Interviewer: The target is a TRASH domain-containing protein, possibly just one domain of it, and the binder is an antibody Fv.

Target sequence: MVENGMTVNVKFKEPRVIGECAGCGGEIVEGETIVEFPDGLMIHYDRYCAMAFCLESGERKTVWK

Starting heavy and light chains: VH: QVQLQESGPGLVKPSETLSLTCSVSGGSVRSYSWTWIRQPPGKGLEWVGYIKRSGRAYYNPSLKSRITISVAPSKNHFSLELTSMTAADTAVYYCARGLGPSSPLLEYWGQGTLVTVSS VL: DIVMTQSPVSLPVTPGEPASISCNSSQSLLRGKRSYLLDWYLQKPGQSPKLMIYLVLLRDFGVPDRFSGSGSGTDFTLKISRVEAEDVGVYYCMQNLKNSYTFGPGTRVDIK

Predicted complex (target, then binder):
């Protein structure tokens, strides 16, 4: 089996922890896609993390008139 | 449409290593996080562990020393190895996909495969 | 370790009536100041689990609005305003704080 064109069951070296998601509170590690805000907060590029961040950062309300 | 299918032995002898594979169709294993869950017959769900797209894995602390979760991108598979099997490990094993590369939210699940540990 | 409990263990229901399922955690599921990391799954007979509610109160795509979630701190509730026959199965809550995930033991909902 040659490396070029090979099928790989990959055990990658564990990537370094960069920070914490402001949405889910989980680790952000090298290679992950994130959304970074002007104040330096980061969230995972993920529907769960986005909704968690909105609920954490905002106040849920019912709007009248 | 994403589909997940577990495959592996239905019967494992005590002290042996379980190896399960989850085959993914309708999407790439490189794009998401991937989770293993198990359910002993007649009992509740137990999270086993998951792996992010980045390659970082998180394991249930009660099983941590026995678990390896890995990804095979060229085959569009991800796998579970669980060493030193005992009767307590008899369960239906499910694979599941997160919503994104890091999500704990389990939107798509496989059908499950029963693994029985018997002497 | 976060221990999850649910009550009741079994909930026989009549179609058209409301149902309420409780989930309790051994410690707060608060992520920061406002959000709680608690989800609900339904496992219908003979099927794999399906996500119903996430982040305490958000319905997943396709989940009917008769399902609602509420709660804070350590106490959470799933409500079904009018139970239908298709709602039978085992309901599990799950906490996902700090990359360590724990399911509750489940509440079985059956038609009586």
């Amino acid at each position: 089996m040659v490396e070029n064109g090979m099928t790989v069951n990959v055990k990658f070296k564990e990537p370094r922890v960069i920070g914490e998601c402001a949405g889910c509170g989980g680790e952000i590690v090298e290679g992950e896609t994130i959304v970074e805000f002007p104040d330096g907060l980061m969230i995972h590029y993920d529907r769960y993390c986005a909704m968690a961040f909105c609920l954490e950062s905002g106040e849920r309300k019912t709007v009248w008139k | 449409q994403v589909q997940l299918q577990e495959s592996g032995p239905g019967l494992v002898k005590p002290s042996e290593t379980l190896s399960l594979t989850c085959s993914v169709s309708g999407g790439s294993v490189r794009s998401y996080s991937w989770t293993w869950i198990r359910q002993p017959p007649g009992k509740g769900l137990e999270w086993v562990g998951y792996i992010k797209r980045s390659g970082r894995a998180y394991y249930n602390p009660s099983l941590k020393s026995r678990i390896t979760i890995s990804v095979a991108p060229s085959k569009n598979h991800f796998s579970l190895e669980l060493t030193s099997m005992t009767a307590a490990d008899t369960a239906v094993y499910y694979c599941a996909r997160g919503l994104g590369p890091s999500s704990p939210l389990l939107e798509y699940w496989g059908q499950g495969t029963l693994v029985t540990v018997s002497s | 370790d976060i221990v999850m409990t649910q009550s009741p263990v079994s909930l026989p229901v009549t179609p058209g009536e409301p149902a309420s399922i409780s989930c309790n955690s051994s410690q707060s599921l608060l992520r920061g100041k406002r959000s709680y990391l608690l989800d609900w799954y339904l496992q219908k007979p003979g099927q794999s689990p399906k996500l119903m509610i996430y982040l305490v109160l958000l319905r997943d795509f396709g989940v009917p609005d008769r399902f609602s979630g509420s709660g804070s701190g350590t106490d959470f509730t799933l409500k079904i305003s009018r139970v239908e026959a298709e709602d039978v199965g085992v309901y599990y809550c799950m906490q996902n704080l700090k990359n360590s995930y724990t399911f509750g033991p489940g509440t079985r909902v059956d038609i009586k």

What is the site like?

Designer: It includes an acidic patch around E27 and E32, and a helical stretch carrying R47, Y48, M51, L55 and E56. Numbering is sequential along each chain; binder residues are labelled heavy or light, and the rest are the target's. Every structure and binding effect here is computed, not measured.

Interviewer: With the starting design as parent, do heavy Y58K and L105R with light S35Y and Y54G make a stronger or weaker binder?

Designer: Much weaker, by prediction. In the parent, heavy Y58 hydrogen-bonds to E27, heavy L105 rests on Y48, light S35 bonds to E56, and light Y54 touches M51. The variant has no reliable pose to show which change matters.

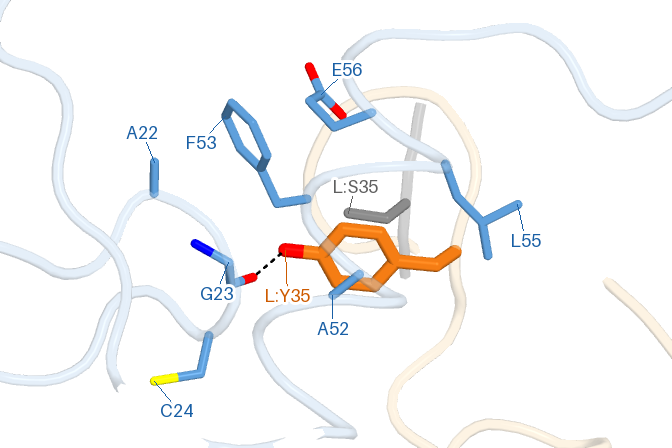
Light S35Y near L55 and E56, with the old side chain gray, the new one orange and target residues blue. Each close-up shows one of several predicted models, with close polar atoms joined by dashes; a bond that most other predictions lack is treated as absent in the text.

Interviewer: Do heavy S102T and S103D with light R34H and S35N cost us any binding?

Designer: No, predicted binding holds, and the parent stays. Heavy D103 gains a salt bridge to R47 but sits beside the like-charged D46. Light H34 loses the arginine's bonds to the target backbone, while light N35 adds one to A52. Gains and losses may cancel.

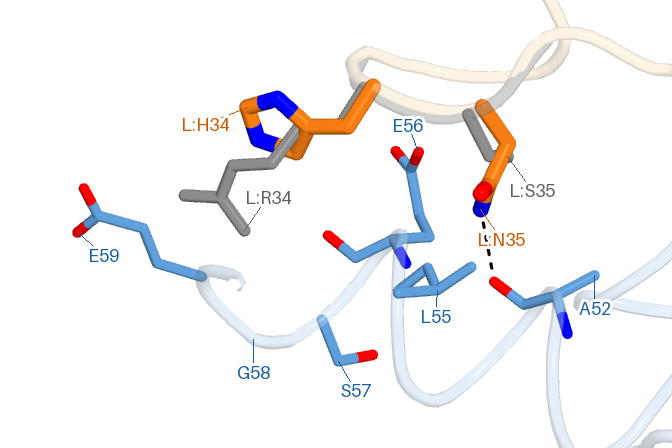
Light R34H and S35N near A52, E56 and G58.

Interviewer: Up, down or flat after light K33R, S35R and L55F?

Designer: Down, in the model. The parent's light K33 and S35, in CDR-L1, bond to E56, and light L55 nestles against Y48, M51, A52 and L55. Larger side chains might crowd this helix, but the pose is too uncertain to tell.

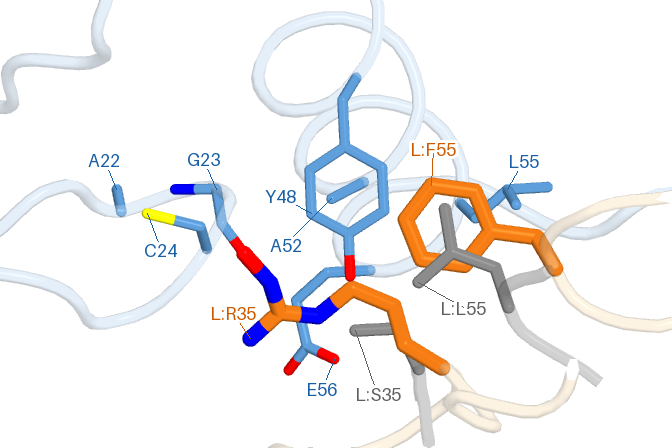
Light S35R and L55F near Y48, A52 and E56.

Interviewer: Would heavy L99E and P101T with light L57F bind less well than the parent?

Designer: No, it is predicted to bind far better, and becomes the parent. In CDR-H3, heavy E99 keeps the leucine's contact with R47 and adds a salt bridge. Heavy T101 offers E32 a hydrogen bond that proline cannot. Light F57 still lies against R60. The new polar pairings plausibly help, though no edit is isolated.

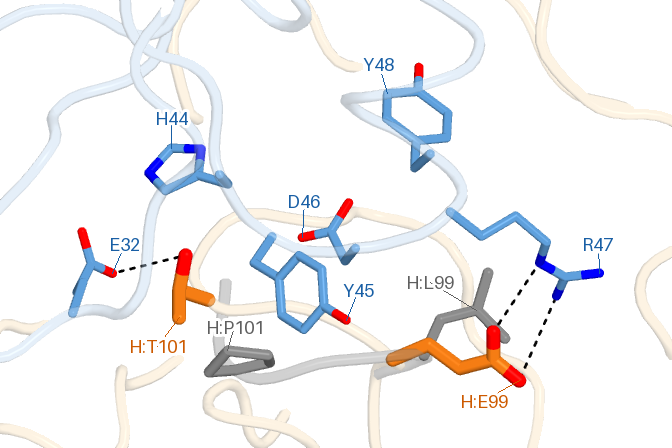
Heavy P101T and L99E near E32, D46 and R47.

Interviewer: Are heavy L105G and E107D with light L58M and N96Q bad news for binding?

Designer: Yes, the prediction worsens. Heavy G105 has no side chain to cover Y48, and the shorter heavy D107 loses the salt bridge to R47. Light M58 keeps the M51 contact and light Q96 the bond to Y48, so the heavy edits look more suspect.

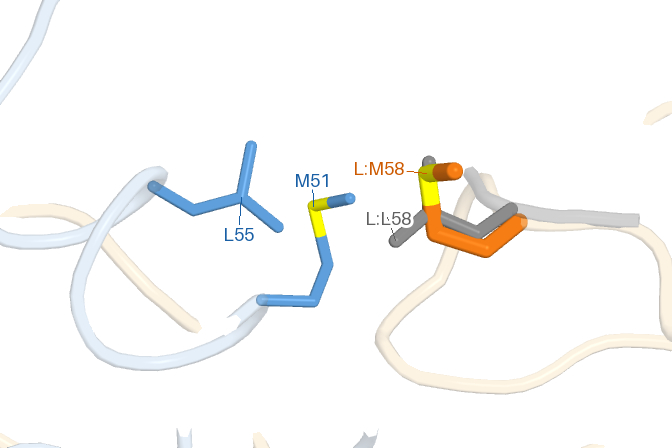
Light L58M near target M51 and L55.

Interviewer: Stronger or weaker with heavy Y32N and light R34K, S35Y and Y54D?

Designer: Far weaker, as modelled. Light Y54, a framework residue, lies against R47, Y48 and M51, and aspartate gives up nearly all of that. Light Y35 reaches the A22 and G23 backbone but drops the serine's bonds to E56. Light K34 still holds E56, and heavy position 32 stays out of steady contact.

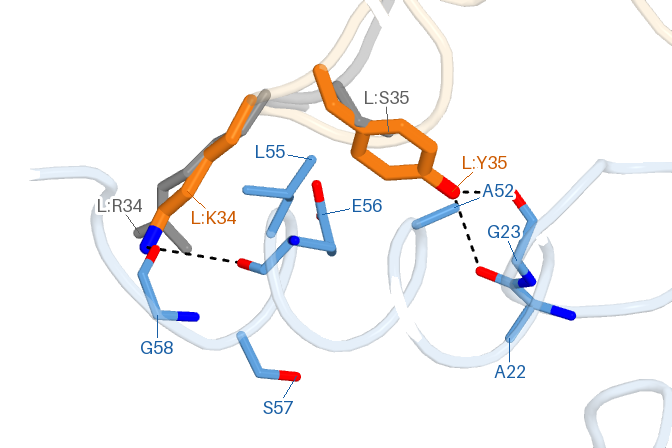
Light S35Y and R34K near G23, L55 and E56.

Interviewer: Do we lose binding with heavy Y58F and L105D plus light S35D and Y54W?

Designer: Yes, a large predicted loss. Heavy F58 lacks the hydroxyl that bonded to E27, and light D35 puts negative charge beside E56. Heavy D105 pairs with R47 and light W54 keeps the tyrosine's contacts, but salt bridges to E20 and E32 disappear elsewhere.

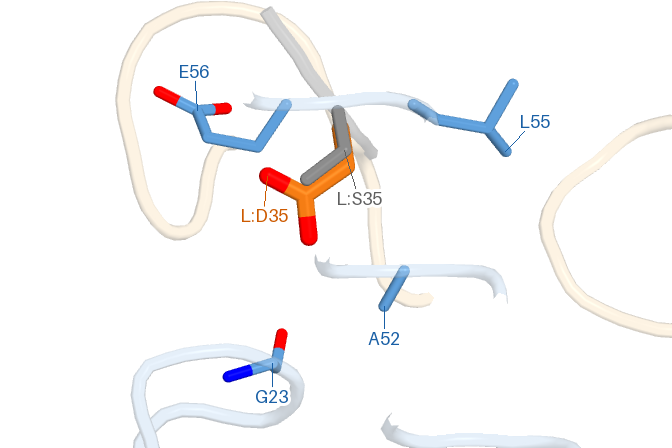
Light S35D near A52, L55 and E56.

Interviewer: Which way does binding go after heavy Y58D with light N96R and N99G?

Designer: Sharply down, in the prediction, with no dependable pose. The parent's heavy Y58 bonds to E27, which aspartate might repel. In CDR-L3, light N96 bonds to Y48, while light N99 only grazes G26 and E27.

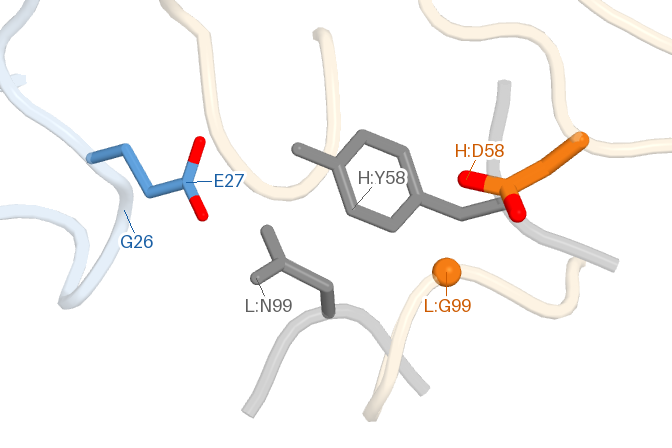
Heavy Y58D and light N99G near G26 and E27.

Interviewer: Would heavy K52S, R53K and L105A with light L58I fall short of the parent?

Designer: No, modelled binding improves, and this is the new parent. The pose shifts. In CDR-H2, heavy K53 takes over the E32 salt bridge from position 52, touches V29, and bonds to H44 and the E27 backbone; the arginine had no steady contact. Heavy S52 and S54 bond to E27 as heavy Y58 lets go. Heavy A105 still touches Y48, and light I58 adds target L55 to its M51 contact.

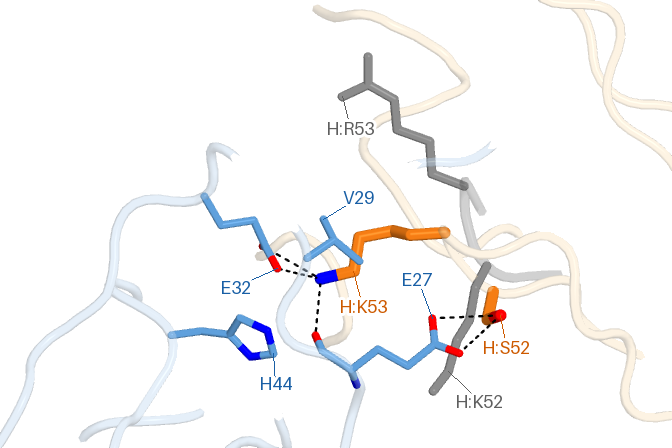
Heavy R53K and K52S near E27, E32 and H44, with the old binder laid onto the new pose.

Interviewer: Is it bad news to make heavy K53L and T101N with light S35L?

Designer: Yes, very bad by prediction. Heavy L53 touches E32 but cannot form the lysine's salt bridge or hydrogen bonds. Heavy N101 leaves E32 for D46, light L35 loses the hydroxyl bond to E56, and the pose moves.

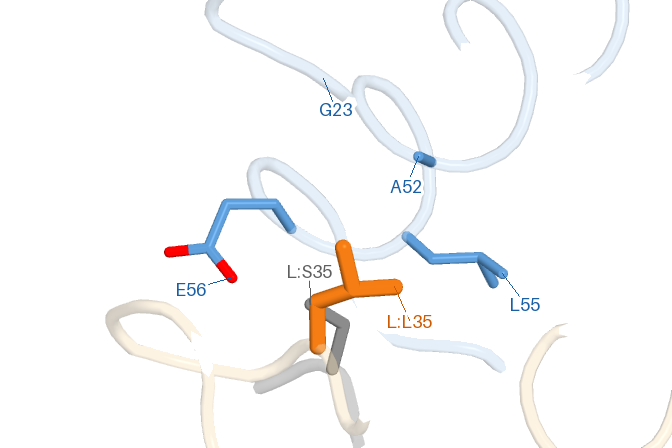
Light S35L near A52, L55 and E56.

Interviewer: Do heavy S52R and S102D with light I58F strengthen or weaken binding?

Designer: They weaken it, in the model. Heavy R52 leans on E27 without the serine's hydrogen bond, and neighboring heavy K53 loses its bond to H44. Heavy D102 gains a bond to the E27 backbone, and light F58 keeps the same partners. An added positive charge near the acidic patch is apparently no guarantee.

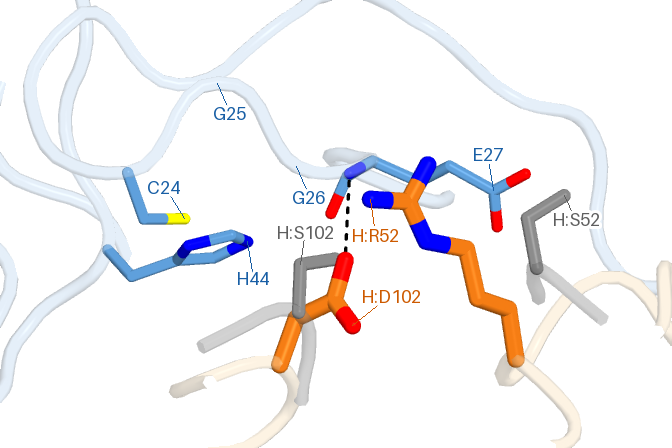
Heavy S102D and S52R near G26, E27 and H44.

Interviewer: Is there a cost to heavy K53R, S54D, G100L and A105Q?

Designer: Yes, a steep predicted one. In a shifted pose, heavy R53 retains the E32 salt bridge but loses V29 and H44. Heavy D54 gives up the serine's bonds to E27, perhaps through repulsion. Heavy L100 now presses on H44, and heavy Q105 stays on Y48.

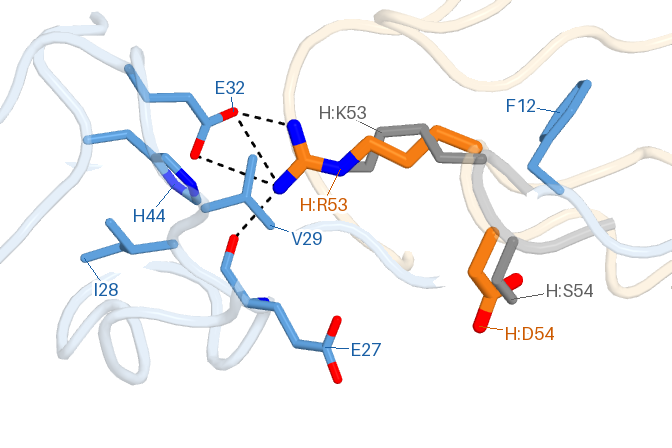
Heavy K53R and S54D near E27, E32 and H44, with the old binder laid onto the new pose.

Interviewer: Up, down or flat with heavy K53S and E99D plus light Y54I and L55F?

Designer: Far down, as computed. Heavy S53 seems too short to replace the lysine's network, and nearby bonds to E27 also go. Heavy D99 still pairs with R47, light I54 trades Y48 for M51, and light F55 keeps the leucine's partners.

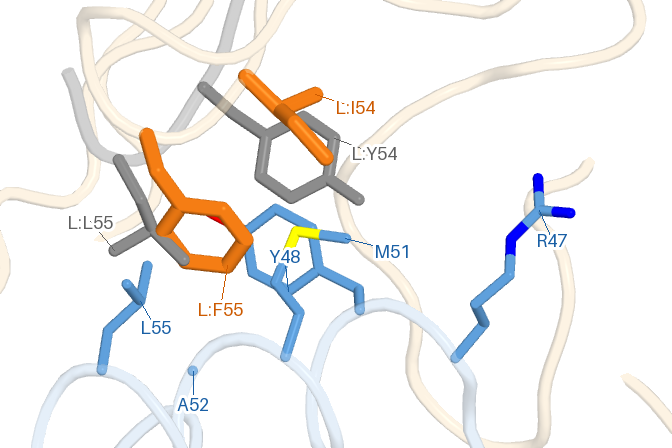
Light L55F and Y54I near Y48, M51 and L55.

Interviewer: Would heavy S31D with light G32N and L37R bind less well than the parent?

Designer: No, it is expected to bind better, and it becomes the parent. In CDR-L1, light L37 only brushed Y48, whereas arginine reaches the G23 backbone, which light R31 releases. Light N32 settles against E56, where glycine hardly touched. Heavy position 31 has no steady contact either way, so its role is unexplained.

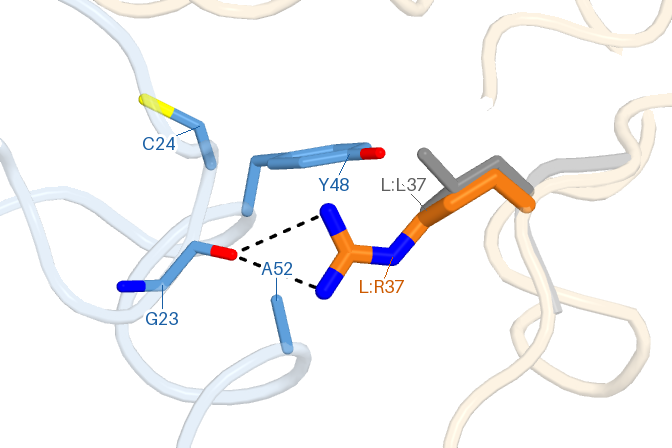
Light L37R near G23, C24 and Y48.

Interviewer: Do heavy S52A, S102K and P104M with light Y54D spell trouble?

Designer: Yes, predicted binding falls a long way, and no pose is trustworthy. Alanine removes the heavy S52 hydroxyl that bonds to E27. The parent's heavy P104 and light Y54 both rest on Y48, while heavy S102 makes only glancing contact.

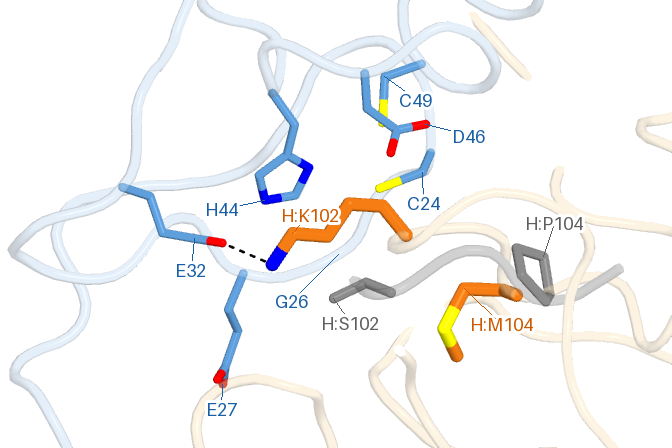
Heavy S102K and P104M near E27, H44 and D46.

Interviewer: Stronger or weaker after heavy K53L with light Y54I and L55G?

Designer: Much weaker in prediction, again without a settled pose. Leucine removes the charge facing E32, isoleucine replaces the ring against Y48, and glycine strips away a nonpolar side chain on the helix. Both parts of the site probably suffer.

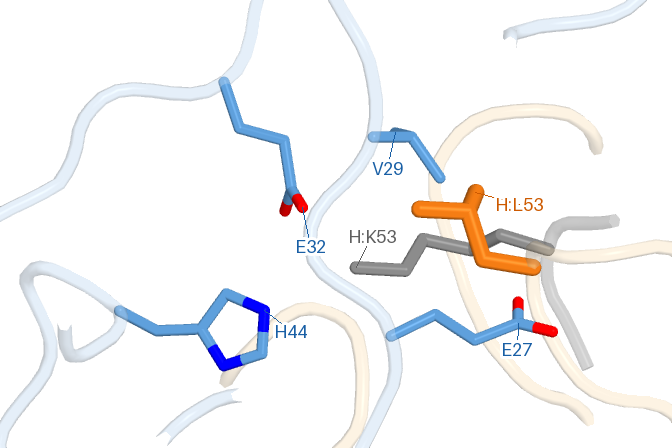
Heavy K53L near E27, E32 and H44, with the variant laid onto the earlier design's pose.

Interviewer: Do heavy R30S, K53R and G100R with light R31K cost anything?

Designer: Yes, a great deal of modelled binding. Heavy S30 loses the bond to the K13 backbone, and light K31 the salt bridge to E20. Heavy R53 keeps E32 but drops the bonds to E27 and H44, while heavy R100 lies against D46. Preserving charge need not preserve contacts.

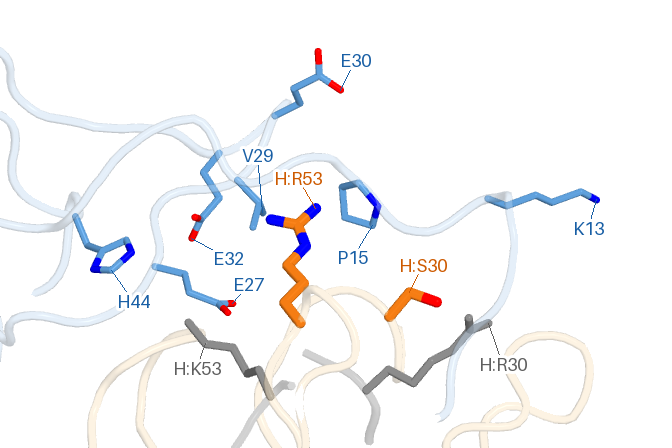
Heavy K53R and R30S near K13, E32 and H44.

Interviewer: Where does binding go with heavy G100N and A105D plus light Y54S?

Designer: Far down, by prediction. Heavy N100 gains a hydrogen bond to D46, but light S54 nearly loses Y48, and heavy D105 sets a charge against that ring. Poorer packing around Y48 may be responsible.

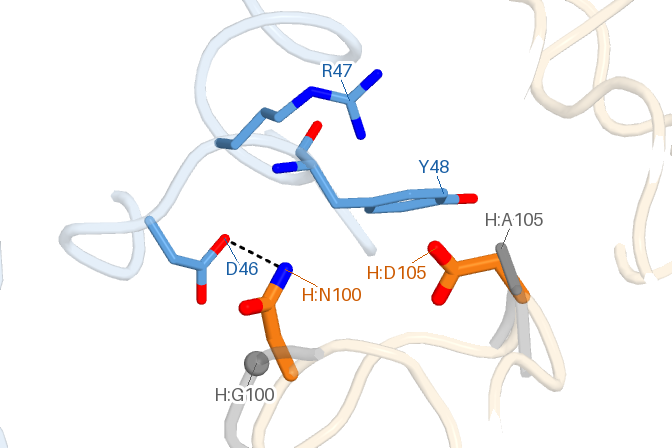
Heavy G100N and A105D near D46, R47 and Y48.

Interviewer: Which design is best overall?

Designer: The parent carrying heavy S31D, K52S, R53K, L99E, P101T and L105A with light G32N, L37R, L57F and L58I. It is predicted to bind far better than the start, with a confidently modelled interface.

Its sequence: VH: QVQLQESGPGLVKPSETLSLTCSVSGGSVRDYSWTWIRQPPGKGLEWVGYISKSGRAYYNPSLKSRITISVAPSKNHFSLELTSMTAADTAVYYCARGEGTSSPALEYWGQGTLVTVSS VL: DIVMTQSPVSLPVTPGEPASISCNSSQSLLRNKRSYRLDWYLQKPGQSPKLMIYLVFIRDFGVPDRFSGSGSGTDFTLKISRVEAEDVGVYYCMQNLKNSYTFGPGTRVDIK

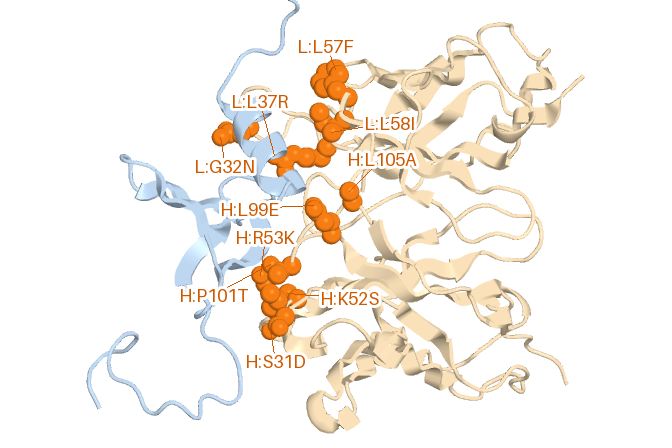
The whole final complex, with the target pale blue, the binder pale orange and side chains that differ from the start as orange spheres.

Interviewer: What does this target want from a binder?

Designer: Edits come in groups, so single preferences are inferred. At the acidic patch, the predictions favor lysine at heavy 53, linking E27, V29, E32 and H44, supported by small hydroxyl side chains at heavy 52, 54 and 101. Glutamate at heavy 99 suits R47.

Along the helix, they favor covering Y48 with heavy P104 and A105 and light Y54, with nonpolar light L55, F57 and I58 spanning M51, L55 and R60. Light S35 and its neighbors hold E56, while arginines at light 31, 34 and 37 reach E20 and exposed backbone.

They argue against replacing heavy K53, even with arginine, or light Y54, even with tryptophan. Also avoid enlarging heavy G100, putting bulk or charge at light 35, and placing aspartate at heavy 54 or 58, near E27.